# Shaping a minibinder for a bacterial PqqD family protein

A methionine begins the target's chain, its long, flexible, greasy side chain sitting on a loop beside a site built mostly from strands. The target is a bacterial PqqD family protein, and the binder is a helical miniprotein of 94 residues.

Target sequence: MKIKTMEIYKDNKPISRSIDLYLESDKLILLSYDSCKGFSEERIITVEDIDSLKKAMNVESDDDLFNKIKADYSKADAVDQFVNFLTDHEVQYIYHRFTN

Starting binder: SEEEEEEKEIERLEEAIEEIAEEFGLSEWVQREIERVRDDPERLFRLLRIILYLILIKILGPSVVEEMGRISTREEWIEFLEEQIRKAIERRSQ

Computed backbone of the complex, before any changes:
Amino acid sequence: MKIKTMEIYKDNKPISRSIDLYLESDKLILLSYDSCKGFSEERIITVEDIDSLKKAMNVESDDDLFNKIKADYSKADAVDQFVNFLTDHEVQYIYHRFTN
Amino acid sequence: SEEEEEEKEIERLEEAIEEIAEEFGLSEWVQREIERVRDDPERLFRLLRIILYLILIKILGPSVVEEMGRISTREEWIEFLEEQIRKAIERRSQ
């Protein structure tokens, strides 16, 4: 099994925020992890229909998909914007949010 | 102390994650992810998500995601992950 990984956003002010992409077989995951002292939040968007996502983003390869997502979503509100995009283009996704 | 017990628990989970990752040829990738989050005080939750979403769902199936939605505490997450790792090891040996 092989996982393709790309960091698409990172900052540490006012809190630490890290947003990463993972692709394994036919599953794309956008993972956002926020942390500061005494608080963390993890938001995970999973897209299991990669072909539908590629069509919505008008790309053909996994590399182009990752590059397009990084180009469009390298920003602090990426999770909200990506969910809006998926919803608008009727791309199915699973959303999980965990706070500690 | 509670800090020593927590660190031992994290080390145990890190070892379990590495063991499972060997089945899928992901040991080096998992090691890099563990090192990336090593200094994060909440690294246990990050490791749990990595192993659950990227490794265990492939072995155990999508029902794991449904069960995950009902978990809300750190202790529940630790118990859940340990149980899923035991199941994955058992299925691997069949």
């Amino acid at each position: 099994m092989k996982i393709k990984t790309m960091e698409i956003y990172k900052d540490n002010k006012p809190i630490s925020r890290s947003i990463d992409l993972y692709l394994e077989s036919d599953k794309l995951i956008l993972l956002s992890y926020d942390s500061c002292k005494g608080f963390s939040e993890e938001r995970i968007i999973t897209v299991e229909d990669i072909d539908s996502l590629k069509k919505a983003m008008n790309v053909e390869s996994d590399d182009d998909l990752f590059n397009k997502i990084k180009a469009d979503y390298s920003k602090a509100d990426a999770v909200d914007q990506f969910v809006n995009f998926l919803t608008d283009h009727e791309v199915q996704y699973i959303y999980h949010r965990f706070t500690n | 102390s509670e800090e020593e017990e927590e660190e031992k628990e994290i080390e145990r989970l890190e070892e379990a994650i590495e063991e499972i990752a060997e089945e899928f040829g992901l040991s080096e990738w998992v090691q890099r992810e563990i090192e990336r989050v090593r200094d994060d005080p909440e690294r246990l939750f990050r490791l749990l998500r990595i192993i659950l979403y990227l490794i265990l769902i492939k072995i155990l199936g999508p029902s794991v995601v449904e069960e995950m939605g009902r978990i809300s505490t750190r202790e529940e997450w630790i118990e859940f992950l340990e149980e899923q790792i035991r199941k994955a090891i058992e299925r691997r040996s069949q």

Every structure and binding effect here is a prediction, however plausible, and none has been measured. Each variant is built on the best design so far, the template, and compared with it. Swaps are always in the binder, and the partners they touch belong to the target.

Variant 1. Gly69→Gln adds a side chain to helix 4 of the starting design, whose placement on the target is too uncertain to assign contacts. The variant scores above the start and becomes the template. Gln69 only grazes the target's His96, which explains little. Glutamine favors a helix more than glycine does, so the benefit may be a steadier helix 4.

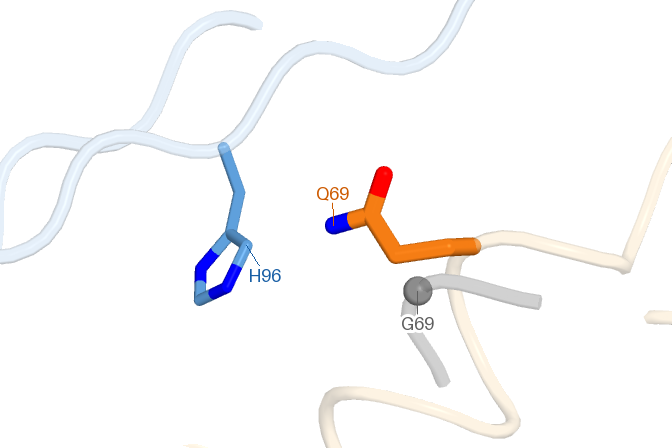
Gly69→Gln near the target's His96, with the old residue in gray, the new side chain in orange and the target in blue. Only one of the repeated predictions is pictured each time, with dashes for its possible hydrogen bonds; the text goes by what most predictions agree on, which may be fewer bonds.

Variant 2. Phe24→Leu shrinks a helix 1 side chain that rests against the target's Met1. It ranks far worse, and the model no longer places the binder reliably. Leucine is still hydrophobic, but it may lack the breadth to cover the methionine or support the neighboring helices.

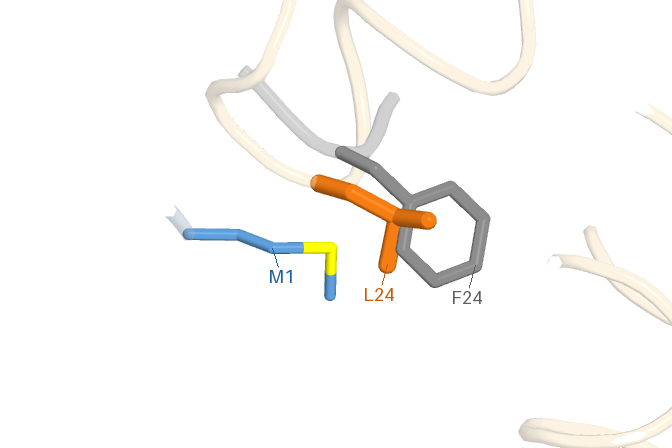
Phe24→Leu and the target's Met1, with the variant overlaid on the template's pose.

Variant 3. Trp77→Ala removes the large helix 5 ring that lies against the target's Phe98. The predicted effect is strongly negative, with no dependable docking left. A methyl group cannot replace an indole, so this aromatic pairing probably helps anchor the binder.

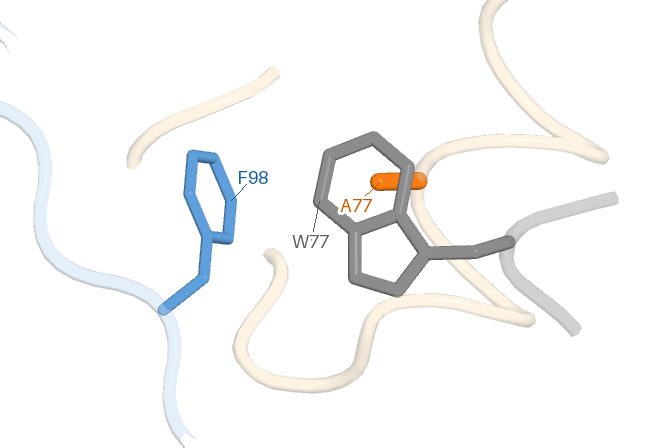
Trp77→Ala beside the target's Phe98.

Variant 4. Arg49→Met takes the charge off a helix 3 residue that forms a salt bridge with the target's Glu42. The variant scores far below the template, and its position becomes uncertain. Methionine keeps much of arginine's length but cannot pair with a carboxylate, which suggests that the charged tip matters.

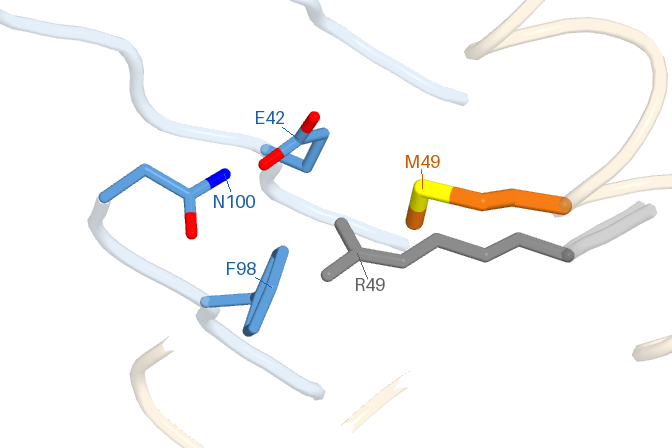
Arg49→Met with the target's Glu42, Phe98 and Asn100.

Variant 5. Leu54→Phe enlarges a helix 3 side chain nestled among the target's Ile3, Glu24, Lys27 and Ile29. This ranks worse, and no clear binding arrangement emerges. The space seems to suit a branched aliphatic group better than a wider, rigid ring.

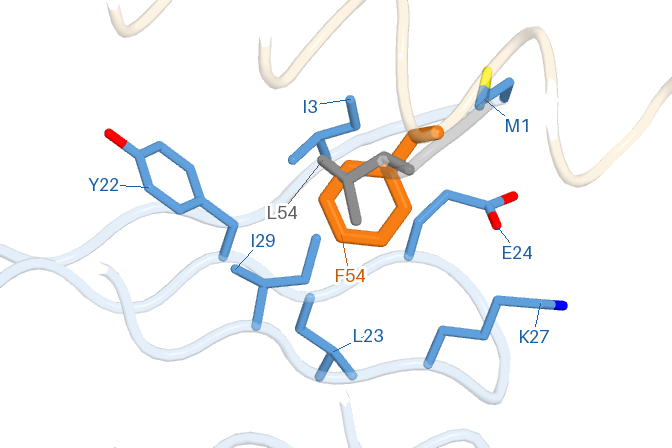
Leu54→Phe among target residues including Ile3, Glu24, Lys27 and Ile29.

Variant 6. Phe24→Leu/Glu33→Gln/Arg36→Ala pairs the helix 1 swap with two in helix 2. Phe24 contacts the target's Met1, Glu33 brushes Thr5 and Tyr22, and Arg36 makes salt bridges to Glu7 and Asp20 and a hydrogen bond to Tyr22. The predicted effect is negative, and the docking is unresolved. Losing those bridges could hurt, but Phe24→Leu alone ranks far worse, so the helix 2 swaps cannot be assigned the blame.

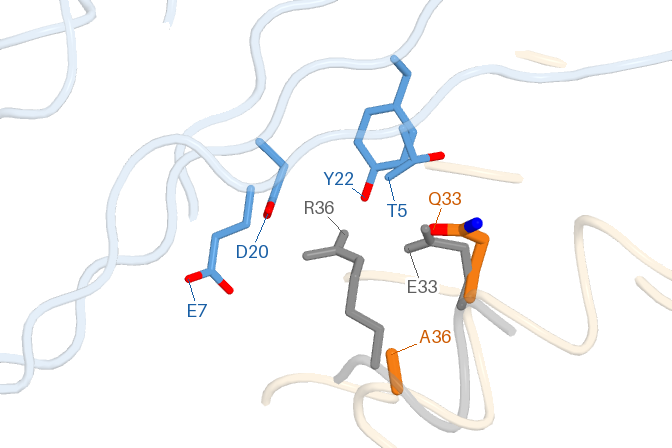
Arg36→Ala and Glu33→Gln overlaid on the template's pose, with the target's Thr5, Glu7, Asp20 and Tyr22.

Variant 7. Val65→Gln puts a longer, polar side chain where helix 4 leans on the target's His96. It scores far above the template and takes its place. Gln65 hydrogen-bonds to the target's Glu48, packs against Ile94 and His96, and makes a backbone hydrogen bond with His96. Its reach and amide tip likely suit this partly polar patch. The binder also shifts: its Phe24 and Leu26 leave the target's Met1, while its Trp29 and Glu33 bond to the backbone of Met1 and Ile3, respectively.

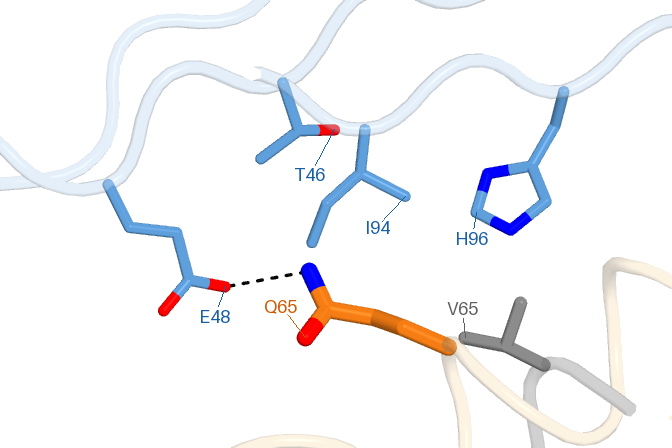
Val65→Gln with the target's Thr46, Glu48, Ile94 and His96.

Variant 8. Trp29→Ser/Met68→Phe/Ser72→Gly changes both ends of the interface. In helix 2, Trp29 covers the target's Met1 and Ile3 and bonds to the Met1 backbone. Met68 in helix 4 touches His96 and Phe98, and the loop residue Ser72 bonds to Thr99. The combination ranks better and is carried forward. Ser29 meets the target's Lys2 and bonds to the Ile3 backbone, while the binder's Ser27 takes over at Met1. Phe68 extends the packing to Ile44, and Gly72 keeps the backbone link to Thr99. A closer fit at either end could be responsible.

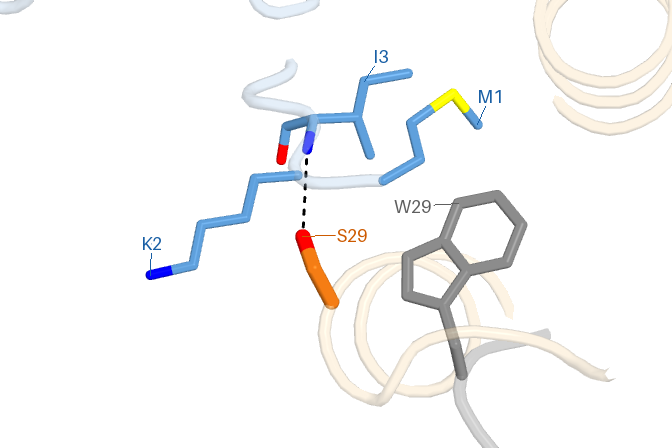
Trp29→Ser by the target's Met1, Lys2 and Ile3, with the old binder overlaid on the new pose.

Variant 9. Val30→Ile/Ile55→Val/Phe68→Arg alters helices 2, 3 and 4. Val30 skims the target's Met1 and Ile3, Ile55 lies against Met1, and Phe68 sits on Ile44, His96 and Phe98. The result falls far below the template, without a trustworthy pose. A charge in that largely hydrophobic patch is a natural suspect, though the two subtler swaps may also disturb the fit around Met1.

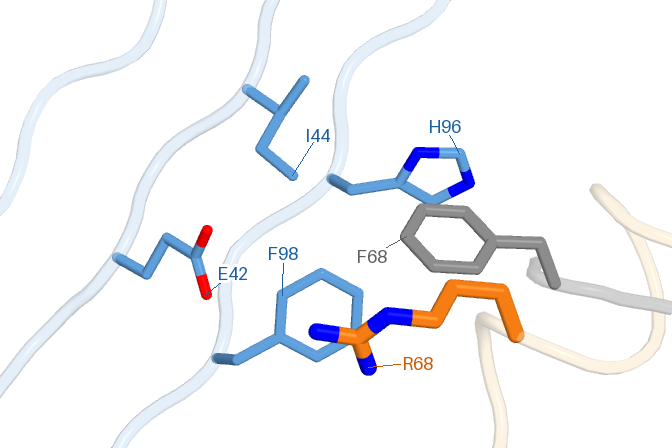
Phe68→Arg with the target's Glu42, Ile44, His96 and Phe98.

Variant 10. Ser29→Asp/Arg36→Ile/Phe68→Leu replaces the serine that meets the target's Lys2 and Ile3, an arginine now only grazing Thr5, and the ring on Ile44, His96 and Phe98. The variant ranks worse. Asp29 stays by Lys2 but loses the bond to the Ile3 backbone, Ile36 has no lasting partner, and Leu68 falls short of Ile44. The binder's Ile71 also loses its backbone bond with His96. These losses apparently outweigh new contacts elsewhere.

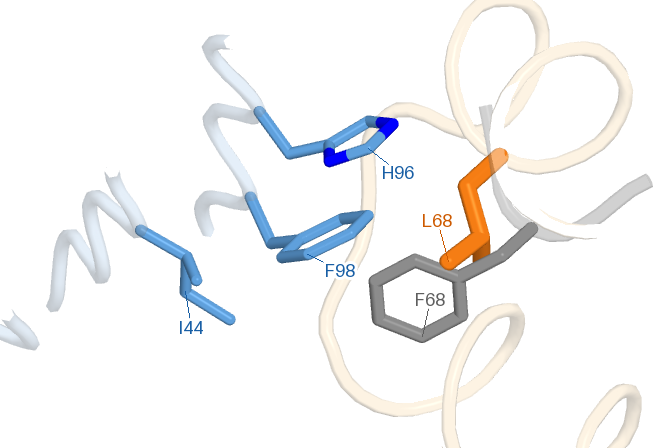
Phe68→Leu with the target's Ile44, His96 and Phe98.

Variant 11. Arg46→Lys/Leu47→Pro/Leu54→His falls entirely within helix 3. Arg46 pairs with the target's Asp20 and lies against Tyr33, Leu47 contacts Tyr22, and Leu54 now touches Met1 and Ile29. The predicted effect is strongly negative, and the binder finds no settled position. Proline probably disrupts this central helix, and histidine brings polarity to a greasy contact, but their effects cannot be separated from the lysine's.

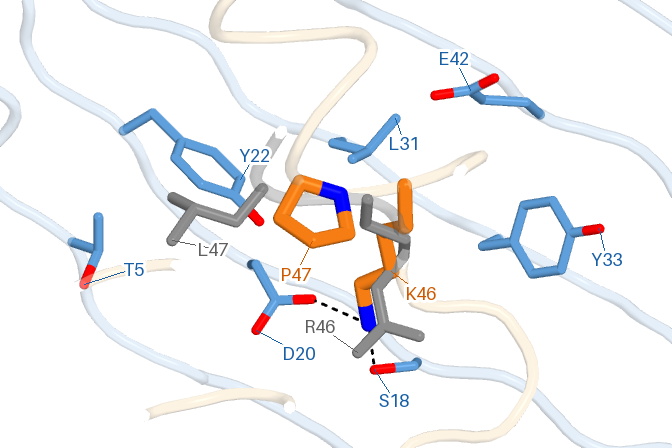
Arg46→Lys and Leu47→Pro facing target residues including Asp20, Tyr22, Leu31 and Tyr33.

Variant 12. Ile51→Leu/Ile71→Leu/Arg74→Ala reshapes two isoleucines and trims an arginine. Ile51 in helix 3 lightly touches the target's Met1 and Ile3, and the loop residue Ile71 holds His96 and Phe98. Arg74 in helix 5 hydrogen-bonds to Tyr33 and rests on Asn100. This scores below the template. Leu51 packs against Ile3 and Leu71 preserves its contacts, whereas Ala74 gives up Tyr33 and scarcely reaches Asn100. The missing arginine is the likeliest cause, although it is not tested alone.

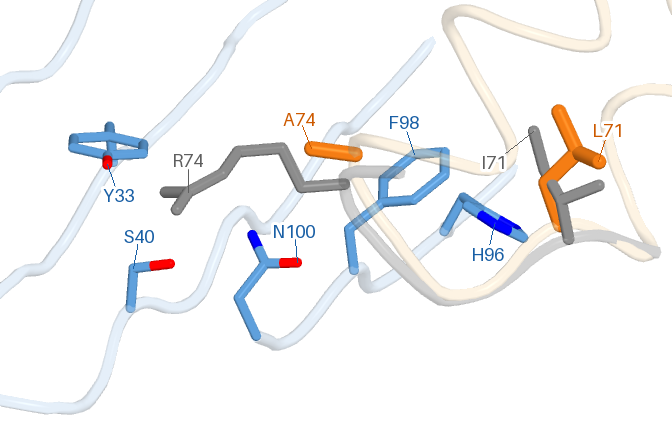
Arg74→Ala and Ile71→Leu with the target's Tyr33, Ser40, His96, Phe98 and Asn100.

Variant 13. Leu54→Lys/Lys58→Gln/Gly72→Thr moves a positive charge one turn along helix 3 and adds a side chain in a loop. Leu54 contacts the target's Met1 and Ile29, Lys58 lies along Met1 and forms a salt bridge with Glu24, and Gly72 bonds to the Thr99 backbone. The variant ranks far worse. Lys54 inherits the bridge but abandons Ile29, Gln58 retains only Met1, and Thr72 keeps the backbone bond. A relocated salt bridge seems a poor exchange for hydrophobic packing, though the threonine may contribute too.

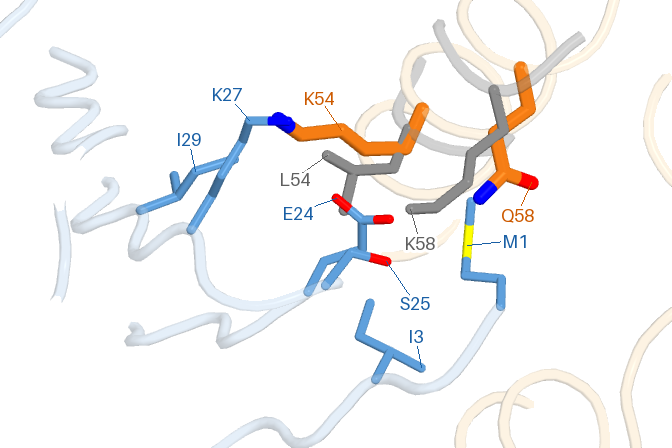
Leu54→Lys and Lys58→Gln near target residues including Met1, Glu24 and Ile29.

Variant 14. Ser29→Ala/Leu54→Tyr/Ile55→Met surrounds the start of the target's chain. Ser29 engages Lys2 and the Ile3 backbone, Leu54 touches Met1 and Ile29, and Ile55 touches Met1. It scores far below the template and cannot be docked with confidence. Tyrosine may crowd position 54, in keeping with the phenylalanine result, while the loss of the serine hydroxyl and the more flexible methionine could add to the cost.

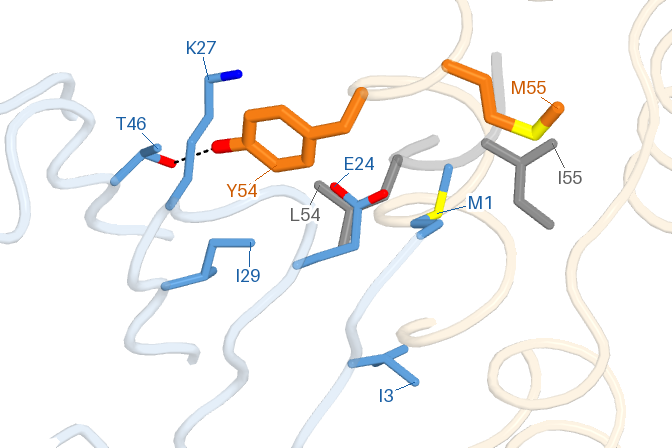
Leu54→Tyr and Ile55→Met among target residues including Met1, Ile3 and Ile29.

Variant 15. Val30→Pro/Glu33→Pro/Glu42→Ile changes two helix 2 residues and one in helix 3. Val30 brushes the target's Met1 and Ile3, Glu33 hydrogen-bonds to Thr5, and the binder's Glu42 pairs with the target's Lys10. The predicted effect is large and negative. Pro30 skims Met1, Pro33 meets Ile3 and Ile42 meets Tyr33, but both polar links are gone, as is the hold of the binder's Ser27 on Met1. The prolines probably distort helix 2 as well.

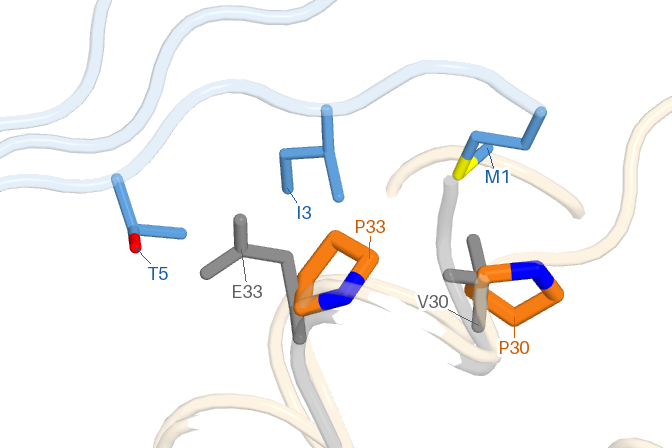
Glu33→Pro and Val30→Pro beside the target's Met1, Ile3 and Thr5.

Variant 16. Glu6→Thr/Lys8→Arg/Thr73→Ser involves two helix 1 residues without stable target contacts and a loop residue just touching the target's Phe98 and Thr99. The variant ranks better and becomes the template. Thr6 and Arg8 still have no steady partner, and Ser73 grazes Phe98 and Asn100. Elsewhere, the binder's Tyr53, Ile57 and Lys58 gain contacts with the target's Ile29, Lys27 and Asp26, respectively, while its Phe68 leaves Ile44 and Phe98 and its Gly72 releases Thr99. The swapped residues' own contacts do not explain the gain.

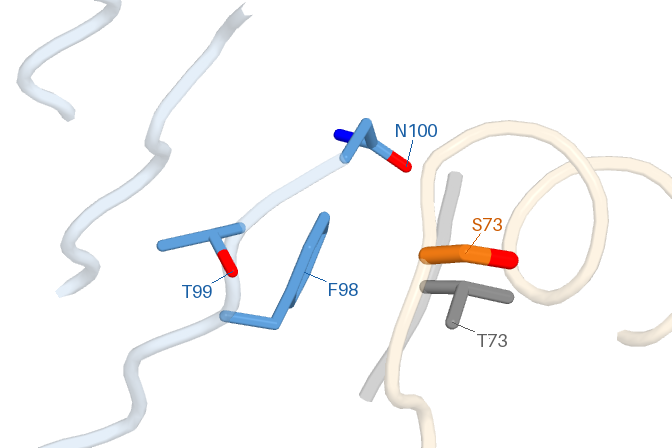
Thr73→Ser next to the target's Phe98, Thr99 and Asn100.

Variant 17. Ile57→Thr makes a helix 3 residue smaller and more polar where it rests on the target's Lys27. It scores about level with the template, which is retained. Thr57 hardly reaches the lysine, but the binder's Gln65 gains a hydrogen bond to it. Either that compensates or the original packing is worth little.

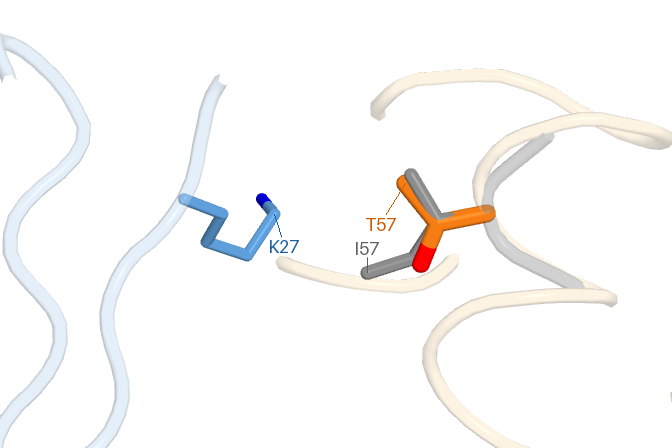
Ile57→Thr beside the target's Lys27.

Variant 18. Ser63→Gln lengthens a helix 4 residue that has no regular partner on the target. The predicted effect is neutral, and the swap is not kept. Gln63 also stays clear of the target, which probably explains the tolerance. The bond between the binder's Gln65 and the target's Lys27 appears here too, again without an evident benefit.

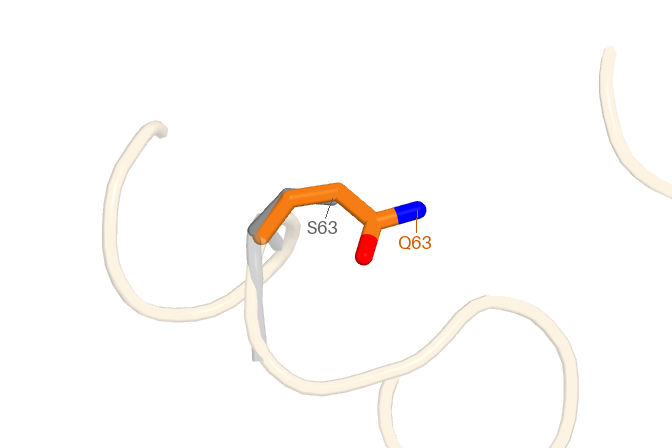
Ser63→Gln, with no target residue near enough to be drawn.

The best design is variant 16, which ranks far better than the start and has a confidently predicted interface. It carries Glu6→Thr/Lys8→Arg/Trp29→Ser/Val65→Gln/Met68→Phe/Gly69→Gln/Ser72→Gly/Thr73→Ser.

Final binder: SEEEETEREIERLEEAIEEIAEEFGLSESVQREIERVRDDPERLFRLLRIILYLILIKILGPSVQEEFQRIGSREEWIEFLEEQIRKAIERRSQ

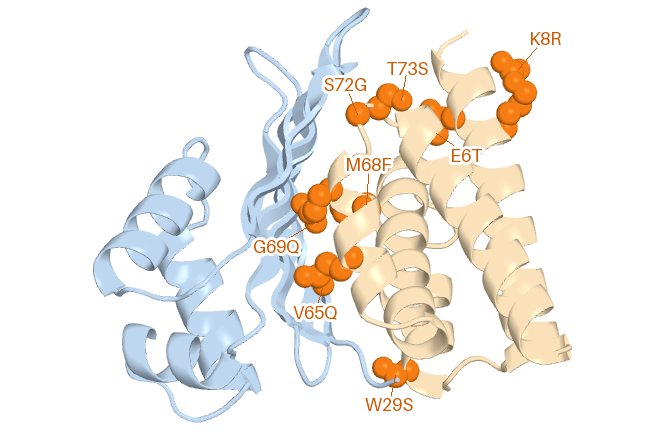
The final complex, with the target in pale blue, the binder in pale orange and side chains that differ from the start as orange spheres.

The predictions favor a binder whose helix 3 lays aliphatic side chains across the target's strands. Leu47, Ile50, Leu54 and Ile55 together cover the target's Met1, Tyr22, Ile29 and Leu31, with leucine preferred at 54. Complementary charges surround this patch: the binder's Arg49 pairs with the target's Glu42, Arg46 with Asp20, Lys58 with Glu24 and Asp26, and the binder's own Glu42 with Lys10. Of these, only Arg49 is tested alone.

On one flank, the models favor a large aromatic at 77 against the target's Ile44 and Phe98, and a glutamine at 65 reaching Glu48. With less certainty, they favor the binder's Phe68 on His96, Ile71 on Phe98 and Arg74 on Tyr33 and Asn100. On the other flank, small hydroxyl-bearing residues at 27 and 29 bond to the backbone at the start of the target's chain, and the binder's Glu33 bonds to Thr5.

Positions 57 and 63 appear tolerant of the polar swaps tried. The predictions argue against stripping the ring from 77 or the charge from 49, and against a ring at 54. From combined swaps, they also caution against positive charge at 54 or 68 and prolines in the contacting helices.